# Fitting a nanobody to a glutamyl-tRNA amidotransferase

Target sequence: MALYDTIRQDMTNALKQKDEFRLGVLRMLVAALQNQEIEKHAKLVKSGKEPEPLNDEEVMAVIDRETKKRKEVAMGYEQAGRPDASSQEFAEAKILQMYLPERMHGDELRFAVKALYESVPETDRLQFGKVMQKISENLRGKADMSEVSVVLRELMQAR

Starting nanobody: QVQLVESGGGLVQAGGSLRLSCAASGSISNILSMGWYRQAPGKQRELVAAIVGFGLRVYADSVKGRFTISRDNAKNTVYLQMNSLKPGDTAVYYCNLDLSRSDSGYSYWGQGTQVTVSS

In silico complex, binder last:
Amino acid sequence: MALYDTIRQDMTNALKQKDEFRLGVLRMLVAALQNQEIEKHAKLVKSGKEPEPLNDEEVMAVIDRETKKRKEVAMGYEQAGRPDASSQEFAEAKILQMYLPERMHGDELRFAVKALYESVPETDRLQFGKVMQKISENLRGKADMSEVSVVLRELMQAR
Amino acid sequence: QVQLVESGGGLVQAGGSLRLSCAASGSISNILSMGWYRQAPGKQRELVAAIVGFGLRVYADSVKGRFTISRDNAKNTVYLQMNSLKPGDTAVYYCNLDLSRSDSGYSYWGQGTQVTVSS
Repeated sequence: MALYDTIRQDMTNALKQKDEFRLGVLRMLVAALQNQEIEKHAKLVKSGKEPEPLNDEEVMAVIDRETKKRKEVAMGYEQAGRPDASSQEFAEAKILQMYLPERMHGDELRFAVKALYESVPETDRLQFGKVMQKISENLRGKADMSEVSVVLRELMQAR
Repeated sequence: QVQLVESGGGLVQAGGSLRLSCAASGSISNILSMGWYRQAPGKQRELVAAIVGFGLRVYADSVKGRFTISRDNAKNTVYLQMNSLKPGDTAVYYCNLDLSRSDSGYSYWGQGTQVTVSS
């Protein structure tokens, strides 16, 4: 089932279950997706192409954007001494994150960094910048690049 | 409690193909990485290809475009399709399995299978 269809089904289920908080979050997400569809449709028509629905990658991009926005707002509330408002925004972000692929972290991240490091020729492994470029090309969007950098430095020092 | 069995090695002429397989058995939970390393005489063991996590595929630069790693989750088996083989690919190929660090970071190795590529 396409991701957009899953989101619509979950919104219907939240309505049936009277889960008002979840319903509110999913309504906002569907509205953002509808706006993105309108924008995509306009670009396709301008290019002389037929309209296409959002694919799963495009849907995930919208979800990722909405998740980051709420996390940024939540951090602002926390810095302003508004913990209740901050907690509300994080809770919304958490619902949205359930539709995104799990980000690589912990042991999985360490083994990914190790494998990518080992995939670089031995003569280049002393060059942090070259190794980091290889790792970034494979892990950007799948992992937190600051965590990746920490893991790589630890791995290179332990040699 | 984990055993790895490699198969599919052998002698092949340059330009030929081989497919390696590695079946994992025993008490297997929470696989973090499955992959292939190789060691030629007088050289250090080097990574050939690995699948990490939910499907990140990593290849050594020397084999990229010629080798393909794949996994059959139902059989806990990893495959290495090796095409356009060169004499420089001659080595013992080892299967590697890494399990979660919460299990003390267990790393398992197969016995190795010989691949020989002749001119």

The target is a glutamyl-tRNA amidotransferase from the Parcubacteria group, possibly just one domain of it, and the binder is a 119-residue nanobody (VHH). Numbering runs sequentially along each chain and follows no antibody scheme.

The site centres on a target helix carrying acidic D107 and E108, nonpolar F111, A112, A115 and L116, and then E118 and S119. The nanobody's three CDR loops cover the first two groups, while its framework residues Y37, L47 and D61 meet the far end of the helix and nearby target K134.

Nothing here is measured in a lab: every structure and every outcome is a computed prediction. Each mutant is made from the baseline, the best design so far, and compared with it.

## CDR2 and CDR3 along the helix

Binder G53, in CDR2, only grazes target E108. How does the swap G53F affect predicted binding compared with the baseline?

Result: It probably underperforms by a wide margin, and the baseline stands. The mutant has no reliable pose, so no new contacts can be read. A phenyl ring may simply be too bulky for this part of the loop.

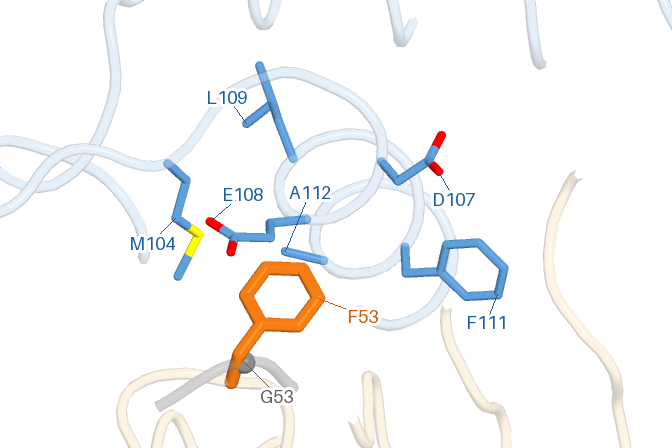
G53F near target M104, E108, F111 and A112, with the old residue in gray, the new one in orange and the target in blue. Here and below, any dashes link polar atoms that lie close in one sampled model; the discussion ignores those that don't recur across predictions.

Binder G105, in CDR3, makes no lasting contact with the target. Does G105I raise, lower or preserve predicted binding?

Result: It raises it greatly, and the mutant becomes the baseline. I105 rests against target F111, and binder D61 gains a backbone-to-backbone hydrogen bond with target S119. The branched hydrocarbon probably helps bury the aromatic ring, which glycine has no side chain to do.

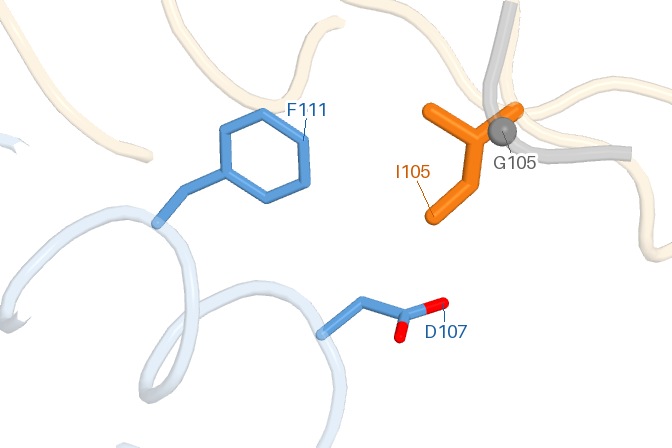
G105I beside target D107 and F111.

Binder V58, in CDR2, lies against target A115 and L116, while D98, in CDR3, touches target F111. Could V58Y with D98Y give the binder a tighter hold?

Result: No, the predicted hold is looser, and both swaps are dropped. The nanobody adopts a different pose, with Y58 on target V45 and K46 and Y98 on target P51. One or both tyrosines may be too large for the original interface.

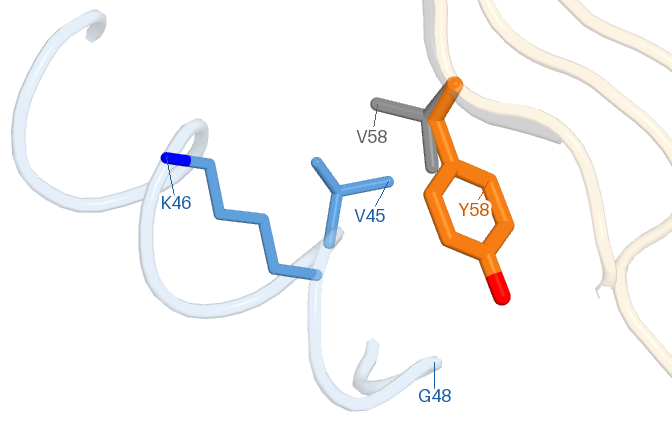
V58Y beside target V45, K46 and G48, with the baseline binder laid onto the mutant's pose.

Binder Y59, in CDR2, just brushes target S119 and K134. Does the Y59Q mutant retain, exceed or fall short of the baseline's binding?

Result: It is predicted to retain it, and the baseline is unchanged. Q59 brushes the same two residues, which suggests that the aromatic ring adds little to the interface.

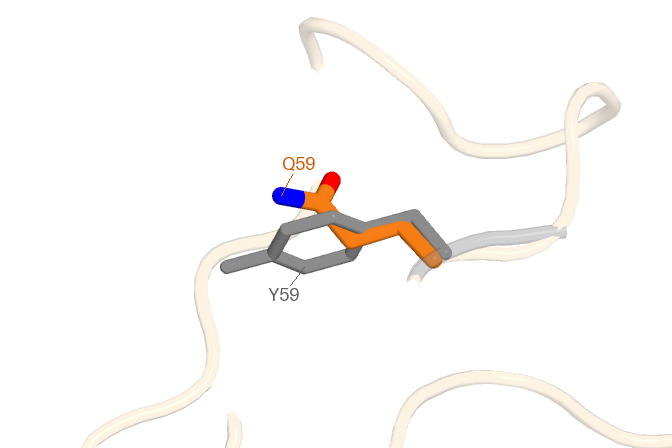
Y59Q, with the baseline binder laid onto the mutant's pose and no target residue near enough to draw.

## CDR1 and CDR2

Binder G53 sits at the edge of contact with acidic target E108. Assuming the G53R mutant were built, would it beat the baseline at binding?

Result: Probably not; it is predicted to fall far short and is discarded. R53 forms a salt bridge with target E108, and binder F54 now reaches target R103 and M104. Meanwhile binder V52 loses target F111, and binder L56 loses target A112 and L139. The charge pairing apparently cannot repay the cost of fitting a long side chain here.

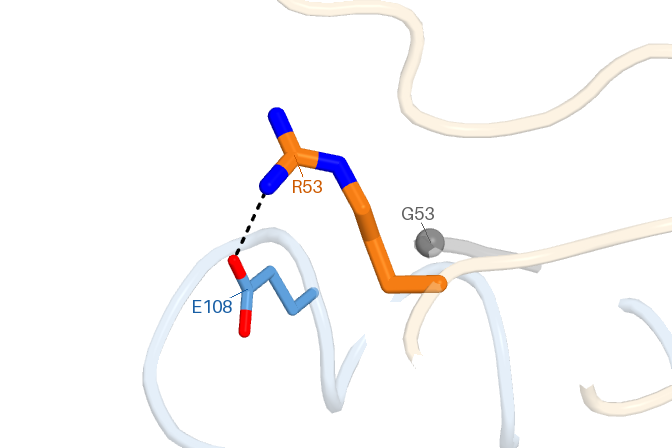
G53R beside target E108.

Binder L32, in CDR1, leans on target D107 and F111, and G53 lightly touches target E108. How do L32V and G53N together affect predicted binding?

Result: The mutant probably underperforms the baseline badly, so neither swap is kept. No dependable pose emerges. Valine has less reach than leucine, and asparagine may crowd position 53, but the two effects cannot be separated.

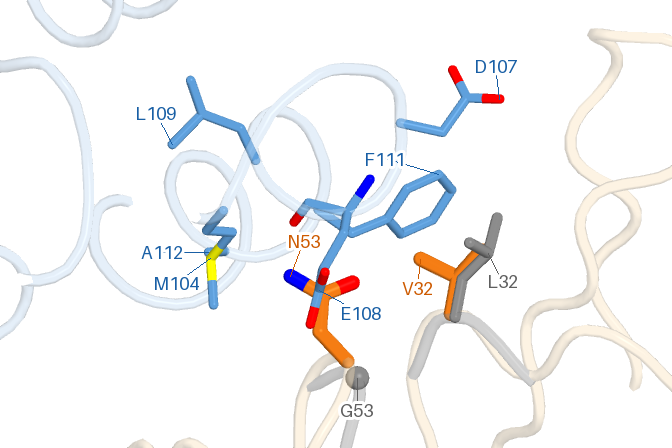
L32V and G53N laid onto the baseline's pose, near target M104, D107, E108 and F111.

In the current baseline, binder F54 in CDR2 has only a glancing contact with target E108. Does F54Y raise, lower or preserve binding?

Result: It preserves predicted binding, and F54 stays. Y54 touches target E108 just as lightly, so the added hydroxyl seems to find no useful partner.

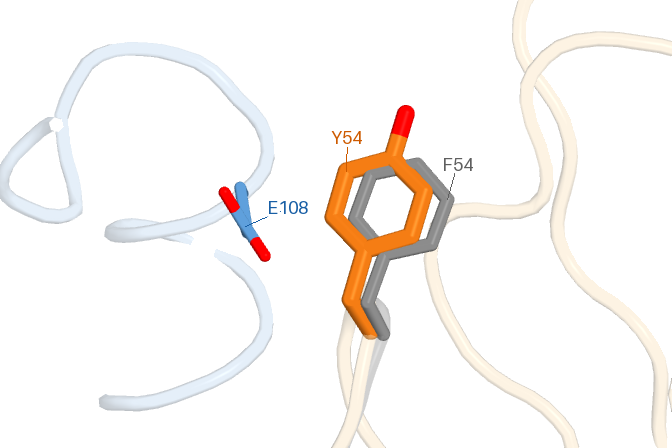
F54Y beside target E108.

Binder Y59 skims target S119 and K134. Could Y59F, which removes its hydroxyl, give a tighter hold?

Result: No, the modelled hold stays similar, and Y59 remains. F59 skims the same residues. Together with Y59Q, this suggests that neither the ring nor the hydroxyl matters much at the interface.

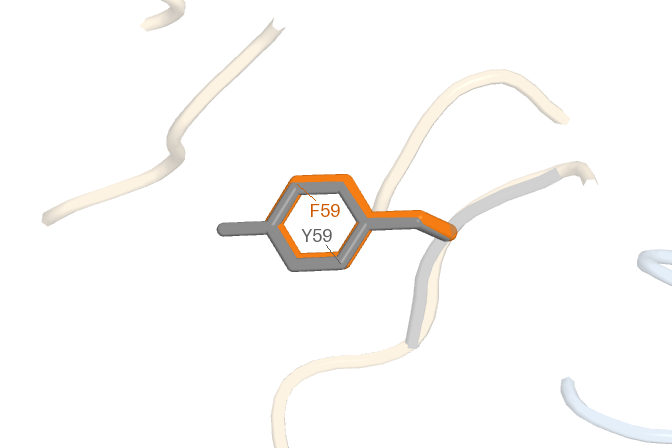
Y59F, with the baseline binder laid onto the mutant's pose and no target residue within drawing range.

Binder L32 contacts target D107 and F111, while G53 grazes target E108. Does a mutant with L32R and G53N retain, exceed or fall short of the baseline's binding?

Result: It is predicted to fall far short and is set aside. Arginine could in principle pair with target D107, but there is no trustworthy pose to inspect. Both G53N mutants fare poorly, which casts suspicion on asparagine, though both also remove L32.

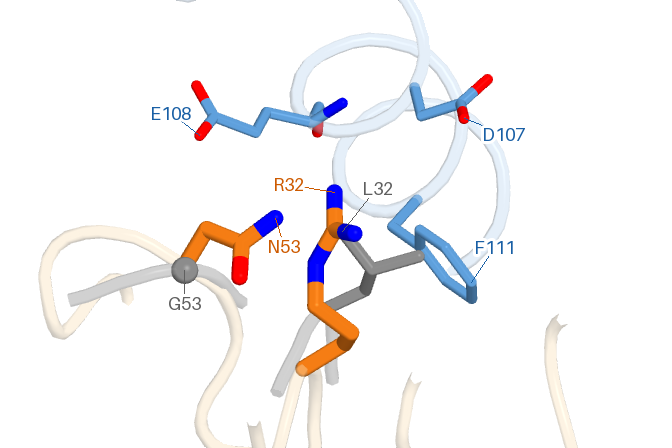
L32R and G53N beside target D107, E108 and F111.

## Around target F111 and A115

Binder V58 sits against target A115 and L116, and I105 against target F111. Assuming a mutant with V58I and I105V were built, would it beat the baseline?

Result: Probably not; its computed binding is far weaker, and the baseline holds. With no convincing pose, contacts cannot explain the loss. One side chain gains a carbon and the other loses one, so exact shape may matter as much as hydrophobicity.

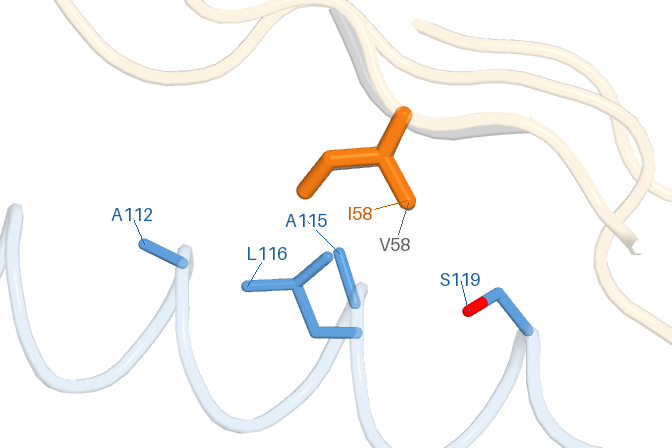
V58I laid onto the baseline's pose, near target A112, A115, L116 and S119.

In CDR3, binder D98 touches target F111, while S107 has no consistent partner. How do D98N and S107E together affect predicted binding?

Result: The mutant probably matches the baseline and is not carried forward. N98 still touches target F111, and binder E107 makes no stable contact. Asparagine has nearly the shape of aspartate, so the charge at 98 appears dispensable.

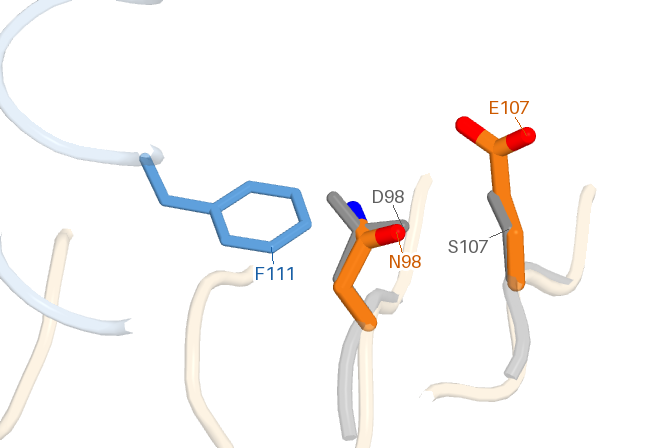
D98N and S107E with target F111, the baseline binder laid onto the mutant's pose.

Binder G53 scarcely reaches target E108, and I105 rests on target F111. Does G53R with I105V raise, lower or preserve predicted binding?

Result: It lowers it, and neither swap is kept. V105 still meets target F111, and binder L32 gains target E108. R53 makes its salt bridge to target E108, with the same CDR2 rearrangement as before. Arginine is the likelier cause, since G53R alone does even worse; the contacts do not clearly explain the milder loss here.

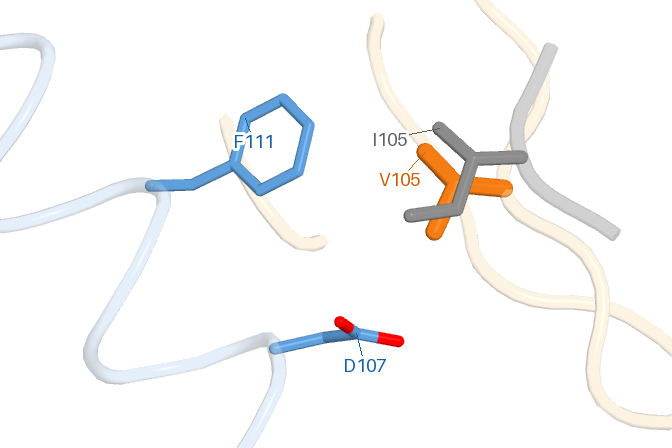
I105V beside target D107 and F111.

Binder L32 spans target D107 and F111, and I105 shares that ring. Could L32Q with I105V tighten the hold?

Result: No, a looser hold is predicted, and the baseline stays. Q32 and V105 both touch target F111, but position 32 loses target D107. A more polar residue and a shorter one may cover the ring less well, although neither is tested alone.

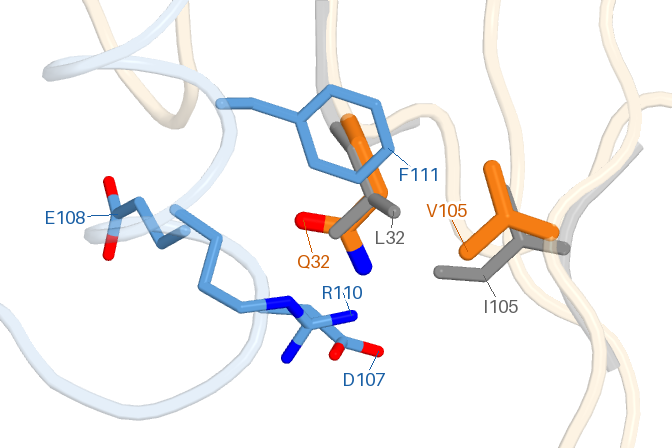
L32Q and I105V beside target D107, E108, R110 and F111.

Binder D98 lies against target F111. Does the D98V mutant retain, exceed or fall short of the baseline's binding?

Result: It falls far short in the prediction and is dropped. V98 still touches target F111, so the contacts offer no explanation. Since asparagine is tolerated, a small polar residue may support the shape of CDR3 in a way that β-branched valine cannot.

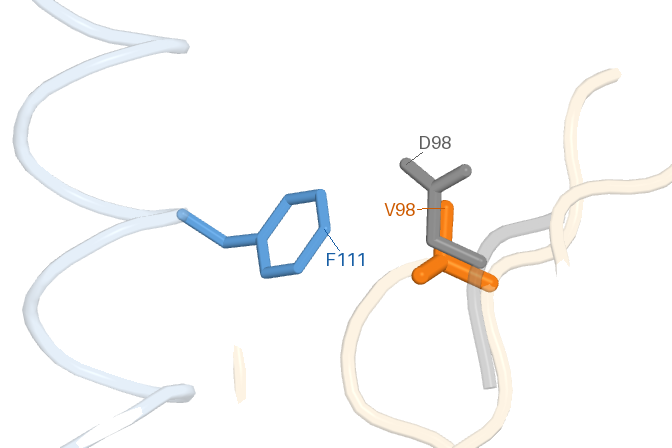
D98V beside target F111.

## The loops facing target M104 to E118

Binder F54 grazes target E108, and S100, in CDR3, has no regular contact. Assuming a mutant with F54L and S100K were built, would it beat the baseline at binding?

Result: Most likely, yes; predicted binding improves, and both swaps enter the baseline. L54 makes a backbone hydrogen bond to target E108, while K100 lies against target D107 and forms a salt bridge with it. Lysine plausibly suits this acidic end of the helix, but either swap could supply the gain.

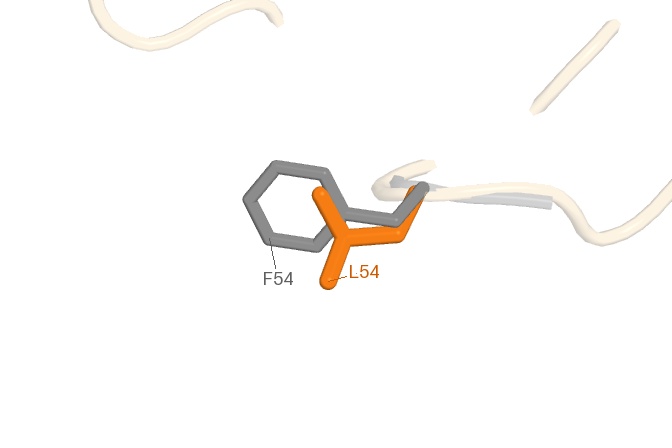
F54L, with no target residue close enough to draw.

Binder S33, in CDR1, makes only faint contact with target F111. How does S33R affect predicted binding compared with the baseline?

Result: It probably underperforms, so S33 stays. R33 presses on target F111 and forms a salt bridge with target E118, contacts that do not account for a loss. Confining and partly burying a large charged side chain may cost more than they return.

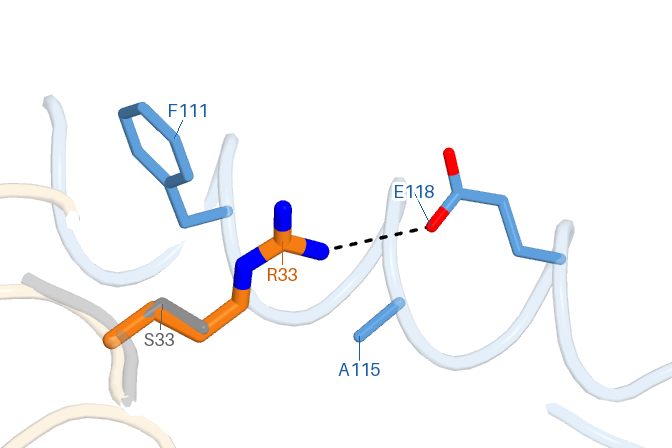
S33R beside target F111, A115 and E118.

Binder G53 brushes target E108, and D98 contacts target F111. Does G53P with D98N raise, lower or preserve predicted binding?

Result: It raises it, and both swaps join the baseline. P53 nestles against target M104 and E108, and N98 keeps target F111. Binder L32 gains target E108, and binder L54 gains target R103 and M104. Binder V52 loses target F111, and binder L56 loses target A112 and L139.

G53R brings the same losses, so they alone cannot decide the outcome. Compact, rigid proline may fit where larger residues do not. The earlier even result for D98N with S107E points toward proline as the cause, though no mutant isolates it.

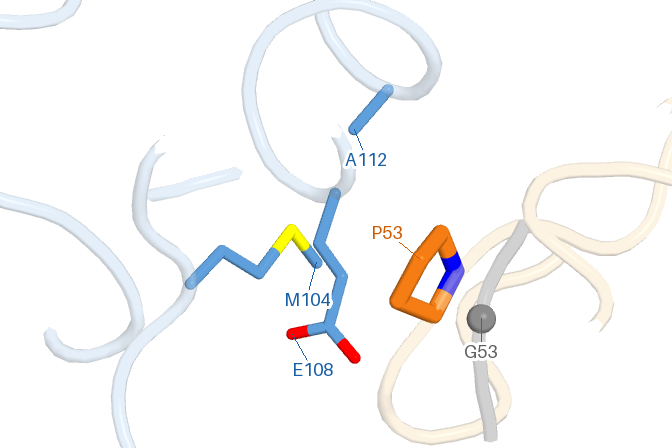
G53P beside target M104, E108 and A112.

Binder P53 touches target M104 and E108, and L54 lies along target E102, R103 and M104. Could P53A with L54G give a tighter hold?

Result: No, the expected hold stays similar, and the baseline is kept. A53 preserves both of proline's contacts, while G54 has no persistent ones. This suggests that small size matters more than the proline ring at 53, and that the side chain at 54 is dispensable, unless the swaps offset each other.

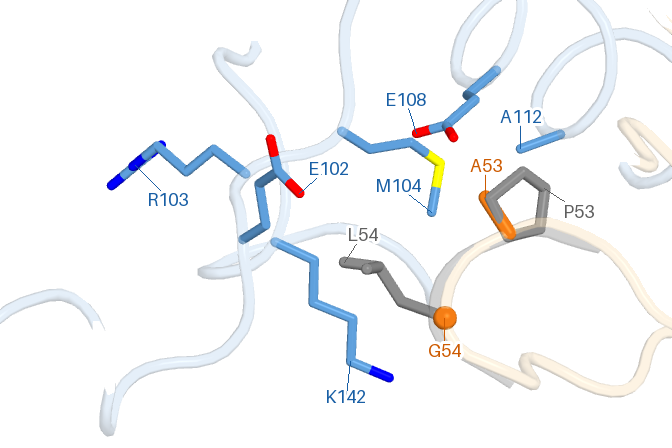
P53A and L54G near target E102, R103, M104, E108, A112 and K142.

## The whole interface

The best design carries G53P, F54L, D98N, S100K and G105I. It is predicted to bind far better than the starting nanobody, and its interface is modelled with confidence.

Final nanobody: QVQLVESGGGLVQAGGSLRLSCAASGSISNILSMGWYRQAPGKQRELVAAIVPLGLRVYADSVKGRFTISRDNAKNTVYLQMNSLKPGDTAVYYCNLNLKRSDSIYSYWGQGTQVTVSS

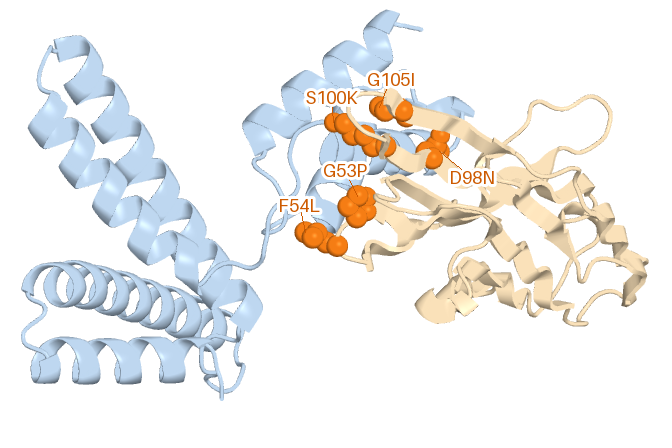
The final complex, with the target in pale blue, the binder in pale orange and the side chains that differ from the start as orange spheres.

The predictions favor a binder that surrounds target F111. Isoleucine at binder position 105 is the clearest single gain, accompanied by leucine at 32 and a small polar residue, aspartate or asparagine, at 98. Along the helix, binder V58 covers target A115 and L116. Binder Y37, L47 and D61 hold the region of target E118, S119 and K134, though swaps there are untested.

At the acidic end, the predictions favor compact proline or alanine at binder position 53 and lysine at 100 facing target D107, each seen only alongside another swap. Binder positions 54 and 59 tolerate variety.

They disfavor phenylalanine or arginine at binder position 53, valine at 98 and arginine at 33, as well as every tested pair that replaces L32, V58 or I105. On this target, a new salt bridge is no guarantee of better predicted binding: the side chain apparently has to fit as well.